The target is a PqqD family protein from Paracoccus.

Target sequence: MILQLGSVDFCRKVQILAYIPSPDCVACDMEEGIAILDLHSNTYFSLDPVGASVWRAIEASPSTLDDLARGIAGEYDVTPEVCRPDIAGLLDDMMQHGLVRTA

Starting binder sequence: SKIEVEMTIQGETIPVVFLFAQDPIRAAQGETEAERERRHAEHMARFHAALSEKFEAMEQEAERKGRRQ

In silico complex, binder last:
């Protein structure tokens, strides 16, 4: 029996790297957000205004969690500390669904 | 938070995932749970309508190209 010496949280480690959009997705602006089509699964993703701002920042240039948290903090008049967990969770969801990658 | 649904658009079943990232930010701004649920439902309804409109526009464009003969 191989002893498991601890847990590994790969999601925490990816927050140091920059995010880039997946080339397999096509995005379209909507009135209150963004629609993204994953061409491989034919699944549509709907981002609300906060998610759309995150996506647009990533689309414009590779962005780290810290970059994104600072941008959203300025846009919504909150501190980066307040919004960082929400943005990290959003990025985890985007990663899980293949909308973004790390570079 | 995320909500995974299947939407029917022009007789087709389309998988849709809604990614809502605003709950902690909106909570800091005083949004109640009831207000959040209403906002999410309204967003989903508007997305359904907007996606239906885009499907209709795509169908009209394909019909226009098919008249090239």
């Amino acid at each position: 029996m191989i002893l498991q010496l601890g847990s590994v949280d790969f999601c925490r480690k990816v927050q140091i790297l920059a995010y880039i959009p997946s080339p397999d997705c096509v995005a379209c602006d909507m009135e209150e957000g963004i629609a993204i089509l994953d061409l491989h699964s034919n699944t549509y993703f709907s981002l609300d205004p906060v998610g759309a701002s995150v996506w647009r920042a990533i689309e414009a240039s590779p962005s780290t969690l810290d970059d994104l948290a600072r941008g959203i903090a300025g846009e919504y008049d909150v501190t980066p500390e307040v919004c960082r967990p929400d943005i990290a969770g959003l990025l985890d969801d985007m990663m899980q669904h293949g909308l973004v990658r790390t570079a | 938070s995320k909500i995974e649904v299947e939407m029917t658009i022009q007789g087709e079943t389309i998988p849709v995932v809604f990614l809502f990232a605003q709950d902690p930010i909106r909570a800091a701004q005083g949004e109640t749970e009831a207000e959040r649920e209403r906002r999410h439902a309204e967003h989903m309804a508007r997305f359904h309508a907007a996606l239906s409109e885009k499907f209709e526009a795509m169908e009209q464009e394909a019909e226009r190209k098919g008249r090239r003969q």

All structures and binding outcomes described here are computational predictions, and none has been measured.

## Position 18

What does changing binder phenylalanine 18 to methionine do? Predicted affinity is far lower, so the starting design remains the current lead. Both side chains rest against target Ser46 from the binder's second strand, and the variant even adds a salt bridge between binder Arg39 and target Asp48. These contacts do not explain the drop, though a flexible chain may fill the space less well than a rigid ring.

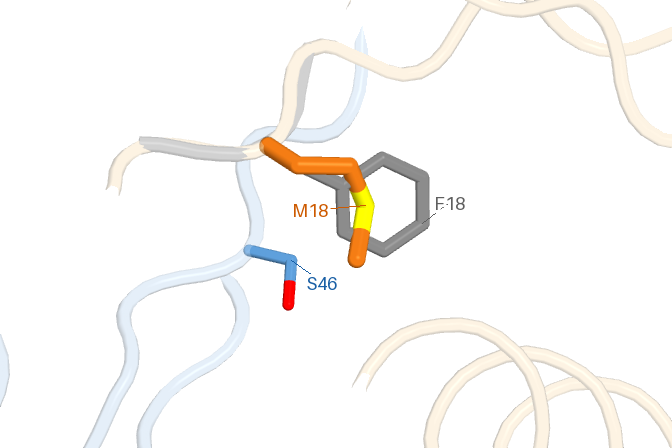
Phenylalanine 18 to methionine beside target Ser46, with the old side chain gray, the new one orange and the target blue. The close-ups each come from a single predicted structure, whose polar contacts are dashed; some don't hold up in repeat predictions, and the text doesn't count them.

## Position 21

Can a binder loop accept the mutation of alanine 21 to proline? It is predicted to be tolerated, without displacing the current lead. Proline has no backbone amide hydrogen, and the hydrogen bond to target Asp48 disappears. Contact with target Val50 survives, and binder Pro24 now meets target Val82, which may offset the loss.

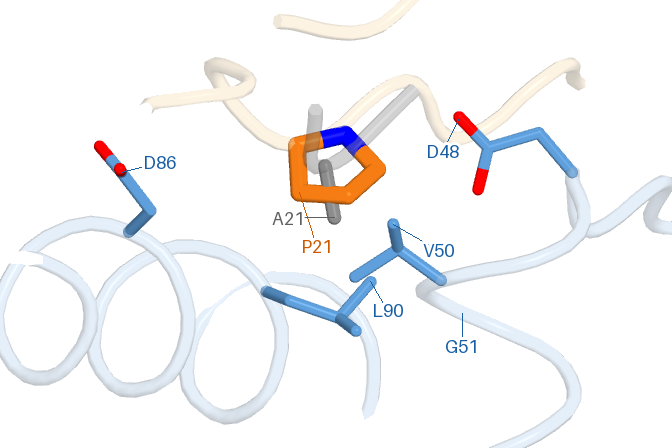
Alanine 21 to proline, with target Asp48, Val50, Asp86 and Leu90.

## Position 46

Does changing arginine 46 to lysine in the binder's second helix matter? The variant scores level with the current lead and is set aside. Either residue forms a salt bridge with target Glu32, suggesting that both ways of presenting a positive charge suit this acidic partner.

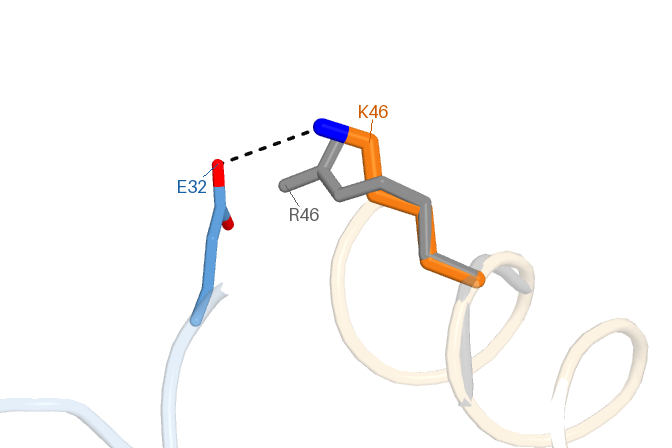
Arginine 46 to lysine, with target Glu32.

## Position 24

What follows from changing proline 24 to serine in the binder's first helix? The variant is expected to be a much stronger binder and becomes the current lead. Proline simply lies against target Asp86, whereas serine hydrogen bonds to it through both backbone and side chain. Freeing the backbone amide plausibly gives the carboxylate a donor that proline cannot supply. Binder Lys2 and Leu19 also gain contact with target Asp93, the lysine forming a salt bridge.

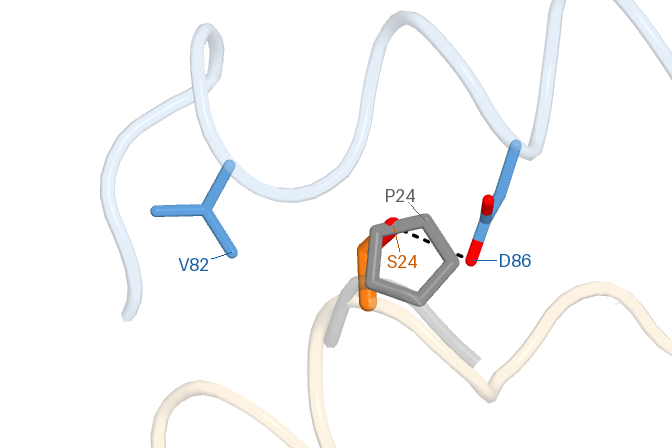
Proline 24 to serine, with target Val82 and Asp86.

## Position 16

How does the binder's second strand respond to changing valine 16 to phenylalanine? The variant scores below the current lead and is dropped. The ring keeps valine's contact with target Tyr44 and also reaches Ser46. Although some contacts form elsewhere, binder Lys2 parts from target Asp93 and binder Leu19 from target Leu90, so the added bulk may shift how the binder sits.

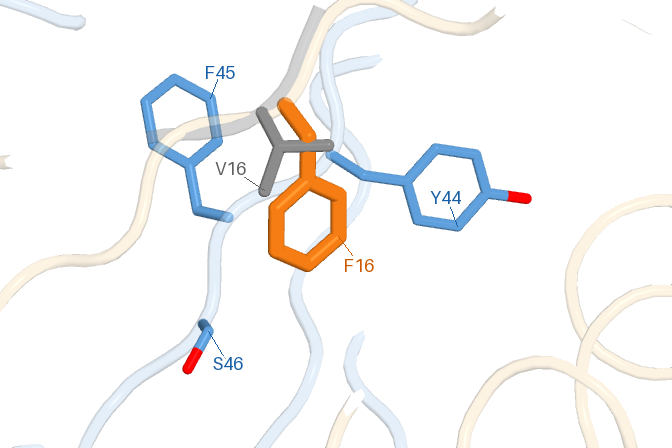
Valine 16 to phenylalanine, with target Tyr44, Phe45 and Ser46.

## Position 22

What if the binder's first helix gains a charge, through glutamine 22 to glutamate? Predicted affinity is about the same, and the current lead stands. The backbone hydrogen bond to target Asp48 and the contact with target Val50 both persist. Glutamate brings a negative charge close to Asp48, but any repulsion appears to cost little.

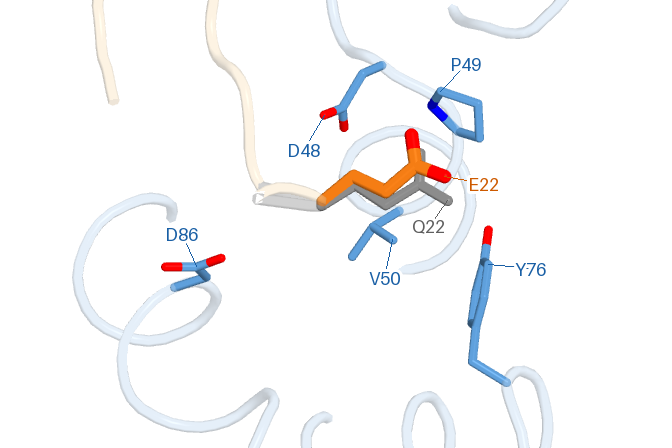
Glutamine 22 to glutamate, with target Asp48, Pro49 and Val50.

## Position 28

Does trimming binder alanine 28 to glycine make a difference? The mutation is predicted to be tolerated, but it is not carried forward. This first-helix alanine only grazes target Val82, and glycine has no lasting target contact, so the methyl group seems to add little to the interface.

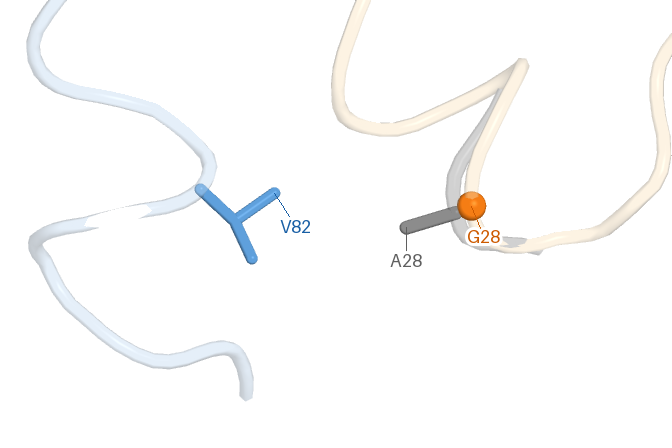
Alanine 28 to glycine, with target Val82.

## Position 23

How does aspartate 23 to leucine fare near the start of the binder's first helix? It is far inferior by the score and is discarded. Aspartate's backbone hydrogen bonds to target Asp86, which leucine merely brushes. Binder Leu19 and Gln22 also lose their backbone bonds to target Asp48, and binder Lys2 its salt bridge to target Asp93. Aspartate often stabilizes the beginning of a helix, and may hold this segment in position.

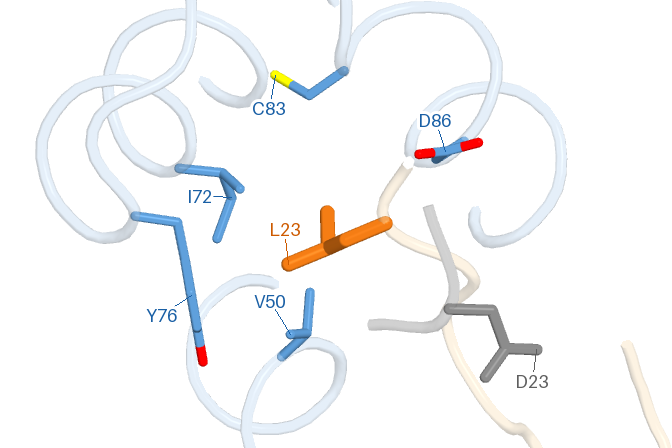
Aspartate 23 to leucine, with target Val50, Tyr76, Cys83 and Asp86.

## Position 24 again

What happens on changing binder serine 24 to methionine? Predicted affinity hardly moves, and serine stays. Methionine trades the side-chain hydrogen bond to target Asp86 for packing while keeping the backbone bond, and binder Asp23 now lies near that same negative charge. Since the hydroxyl appears dispensable, serine's advantage over proline probably comes mainly from the free backbone amide.

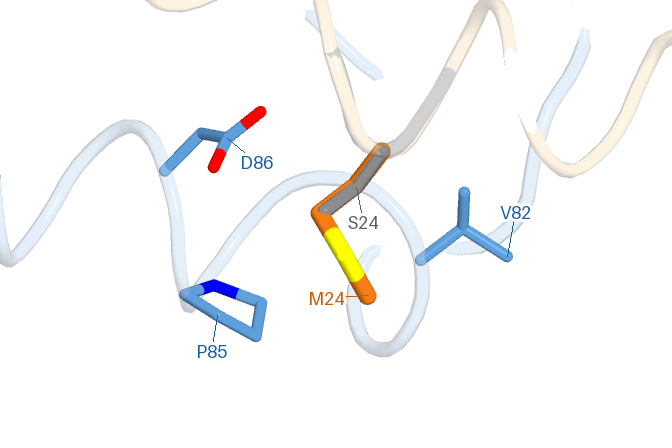
Serine 24 to methionine, with target Val82, Pro85 and Asp86.

## Position 52

Is the binder's second helix sensitive to changing serine 52 to aspartate? The variant scores about the same as the current lead and is not kept. Neither residue makes sustained contact with the target, which probably leaves the new charge little to attract or repel there.

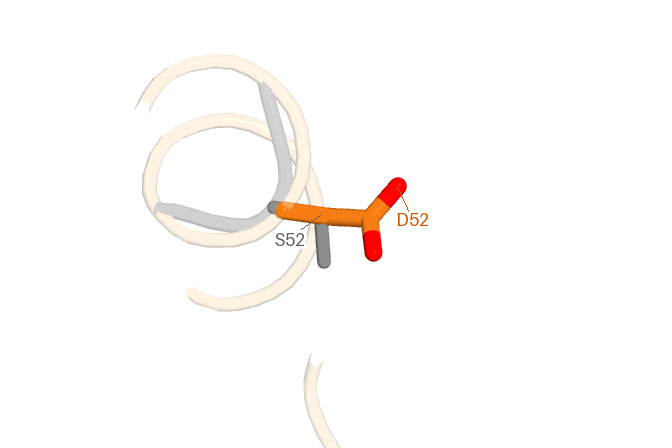
Serine 52 to aspartate, with no target residue close enough to draw.

## Position 29

What comes of changing glutamine 29 to valine in the binder's first helix? The variant is expected to be a much weaker binder, so glutamine is retained. A glancing contact with target Tyr76 vanishes, which seems too little to explain the result. Elsewhere, binder Ala21 and Ile25 gain contacts with target Asp86, while binder Lys2 and Leu19 lose target Asp93 and Leu90, respectively. Valine's branching suits helices poorly and may cause this rearrangement.

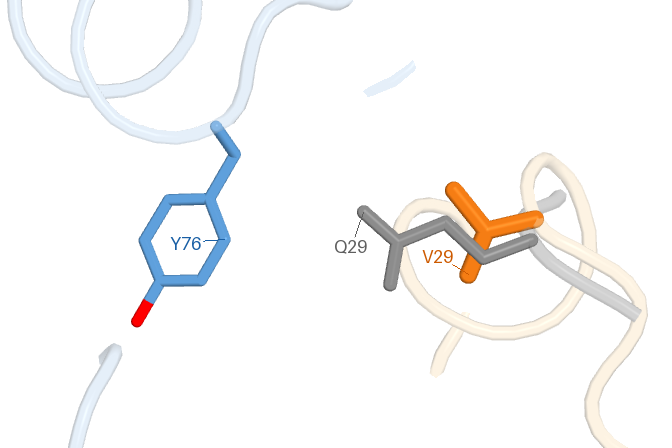
Glutamine 29 to valine, with target Tyr76.

## Position 23 again

How does an aromatic mutation, binder aspartate 23 to phenylalanine, compare with the current lead? It is predicted to be very damaging and is left behind. As with leucine, the backbone hydrogen bond to target Asp86 fades to a light touch, and binder Lys2 loses its salt bridge to target Asp93. Two differently shaped hydrophobic residues giving the same result supports a structural role for the small, polar aspartate.

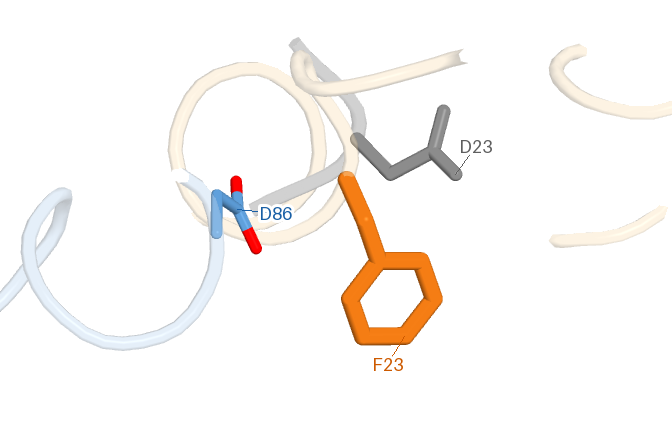
Aspartate 23 to phenylalanine, with target Asp86.

## Position 19

Does moving a branch point, by changing binder leucine 19 to isoleucine, alter the prediction? Computed affinity is essentially unchanged, and leucine remains. This second-strand residue keeps its backbone pairing with target Ser46 and Asp48 and still nestles against target Leu47 and Leu90, losing only its contact with Asp93. Either aliphatic shape seems to suit this hydrophobic patch.

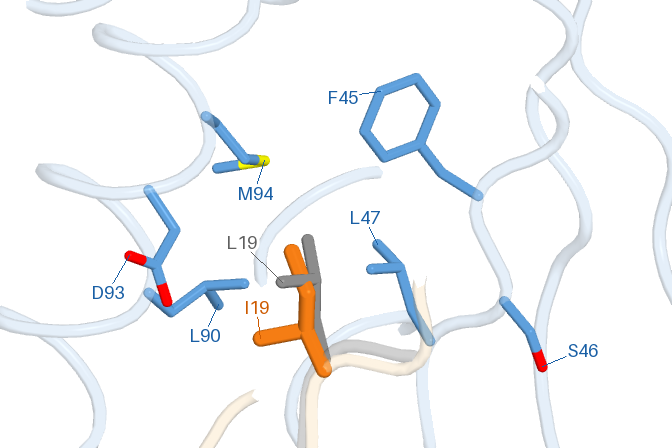
Leucine 19 to isoleucine, with target Ser46, Leu47, Leu90 and Asp93.

## Position 4

What is the effect of glutamate 4 to glutamine in the binder's first strand? The variant is comparable by the score, leaving the current lead in place. Both residues only skim target His97, so the negative charge appears unimportant here.

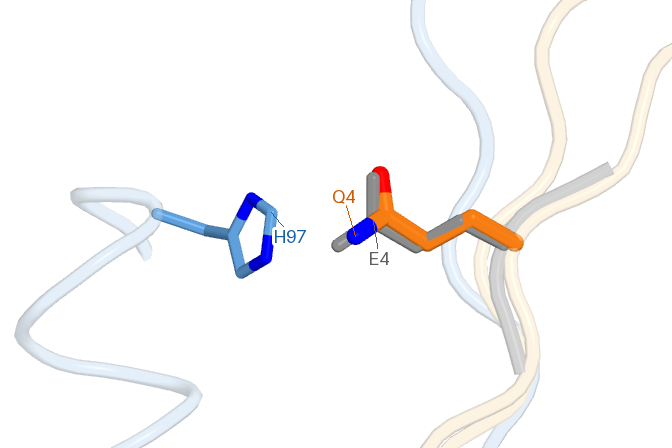
Glutamate 4 to glutamine, with target His97.

## Position 14

What does shortening isoleucine 14 to valine do in the binder's second strand? Predicted affinity is higher, and this variant, which also carries Ser24, becomes the current lead. Valine preserves the contact with target Tyr44. In the second helix, binder Met58 gains target Val26, Cys28 and Ala35, while binder Phe47 loses target Met30. The smaller side chain may let that helix settle more favorably against a nonpolar surface.

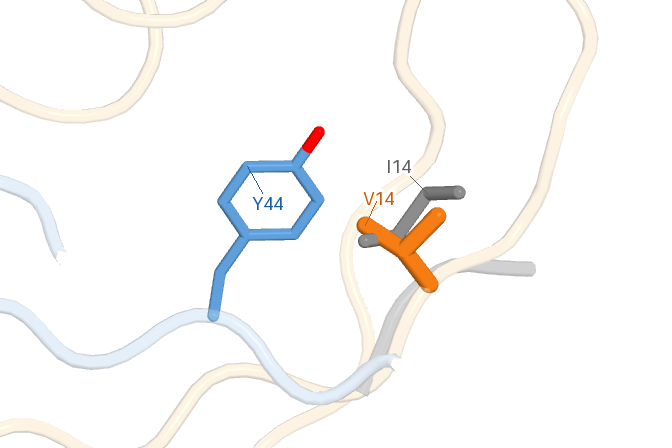
Isoleucine 14 to valine, with target Tyr44.

## Position 67

How does the binder's tail respond to changing arginine 67 to tyrosine? The variant scores on a par with the current lead and is not adopted. Arginine touches and hydrogen bonds to target Asn42, whereas tyrosine bonds to target Asp24 and lies against Leu39 and His40. Binder Arg68 takes over the Asn42 bond, and binder Lys65 loses its bond to the backbone of target Cys25. The exchanges appear to balance.

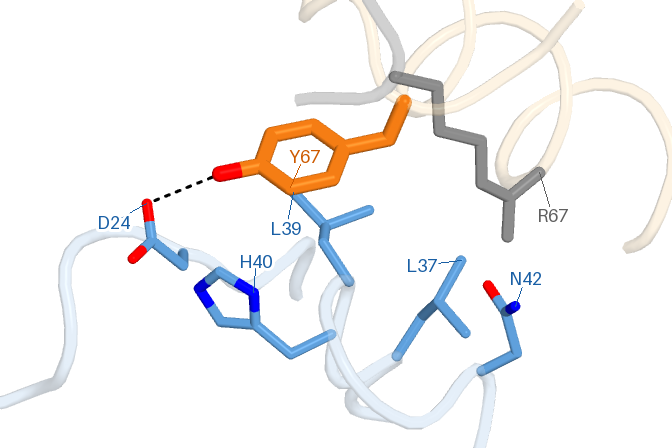
Arginine 67 to tyrosine, with target Asp24, Leu39, His40 and Asn42.

## Position 50

What about adding a hydroxyl to the binder's second helix, through alanine 50 to serine? The mutation is predicted to be neutral, so alanine stays. Both small residues sit against target Met30. Binder Phe47 regains Met30 and binder Lys65 bonds to the backbone of target Pro23, perhaps compensating for a lost backbone bond between binder Leu19 and target Asp48.

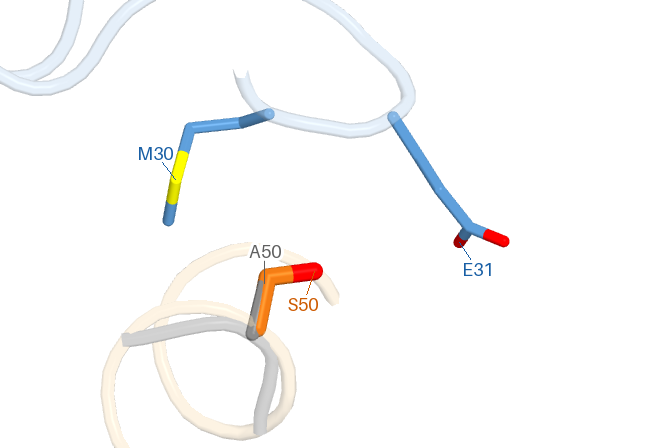
Alanine 50 to serine, with target Met30 and Glu31.

## Position 17

Is there room in the binder's second strand for valine 17 to tryptophan? It is predicted to be tolerated, with no gain over the current lead, which keeps valine. Backbone pairing with target Tyr44 and Ser46 holds, as does contact with Phe45, and the ring reaches target His97. Binder Lys2 gains a hydrogen bond to target Gln96, but binder Leu19 loses its links to target Asp48 and Asp93, possibly cancelling any benefit.

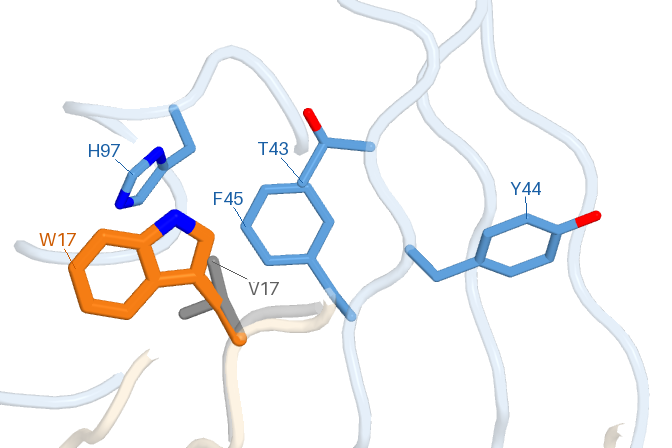
Valine 17 to tryptophan, with target Tyr44, Phe45 and His97.

## Position 21 again

What does a longer side chain bring to the binder loop, with alanine 21 to methionine? The variant is expected to be a weaker binder and is rejected. Methionine keeps alanine's contacts with target Asp48, Val50 and Leu90 and adds Gly51, Asp86 and Ile87. However, binder Asp23 loses its backbone bond to target Asp86, and binder Lys2 and Leu19 no longer pack against target Asp93. Since compact proline is tolerated in the starting design, crowding is a plausible cause.

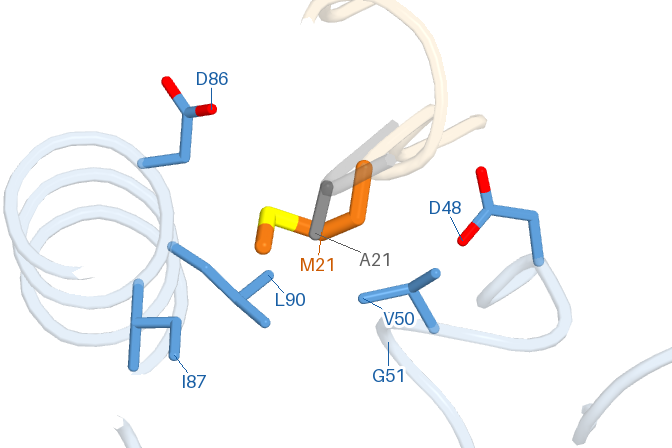
Alanine 21 to methionine, with target Asp48, Val50, Gly51, Asp86, Ile87 and Leu90.

## What the predictions favor

The best design overall combines proline 24 to serine with isoleucine 14 to valine. Its predicted affinity is far higher than that of the starting design, and its interface is modelled with confidence.

Final binder sequence: SKIEVEMTIQGETVPVVFLFAQDSIRAAQGETEAERERRHAEHMARFHAALSEKFEAMEQEAERKGRRQ

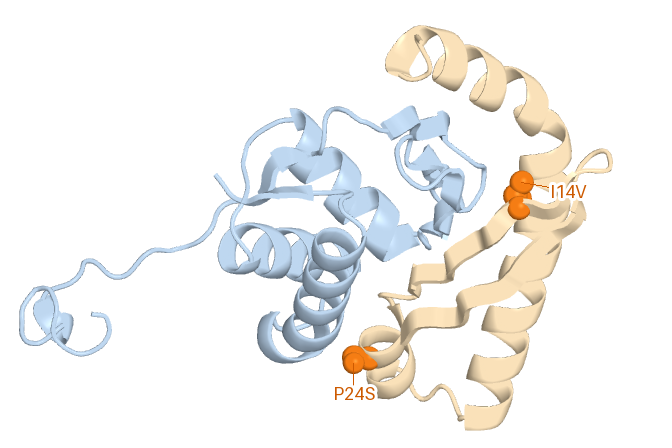
The final complex, with the target pale blue, the binder pale orange and the side chains that differ from the start as orange spheres.

The predictions favor a binder strand whose residues 15, 17 and 19 pair with the backbone of target Tyr44, Ser46 and Asp48. Along it, they prefer compact valines at 14 and 16 beside target Tyr44, phenylalanine over methionine at 18, and either leucine or isoleucine at 19 against target Leu47 and Leu90. Binder position 17 accepts valine or tryptophan.

Near target Asp86, the favored binder has a compact residue at 21, aspartate at 23 and a free backbone amide at 24, with glutamine retained at 29. Its second helix covers target Val26, Cys28, Met30, Ala35 and Tyr44 with largely nonpolar side chains, including Phe47, Leu51, Phe55 and Met58, and offers target Glu32 a positive charge from position 46.

In the binder, the predictions disfavor proline at 24, large hydrophobic residues at 23, valine at 29 and extra bulk at 16 or 21. A side chain that touches more of the target can still lower predicted affinity, so each mutation is best judged by its effect on the whole interface.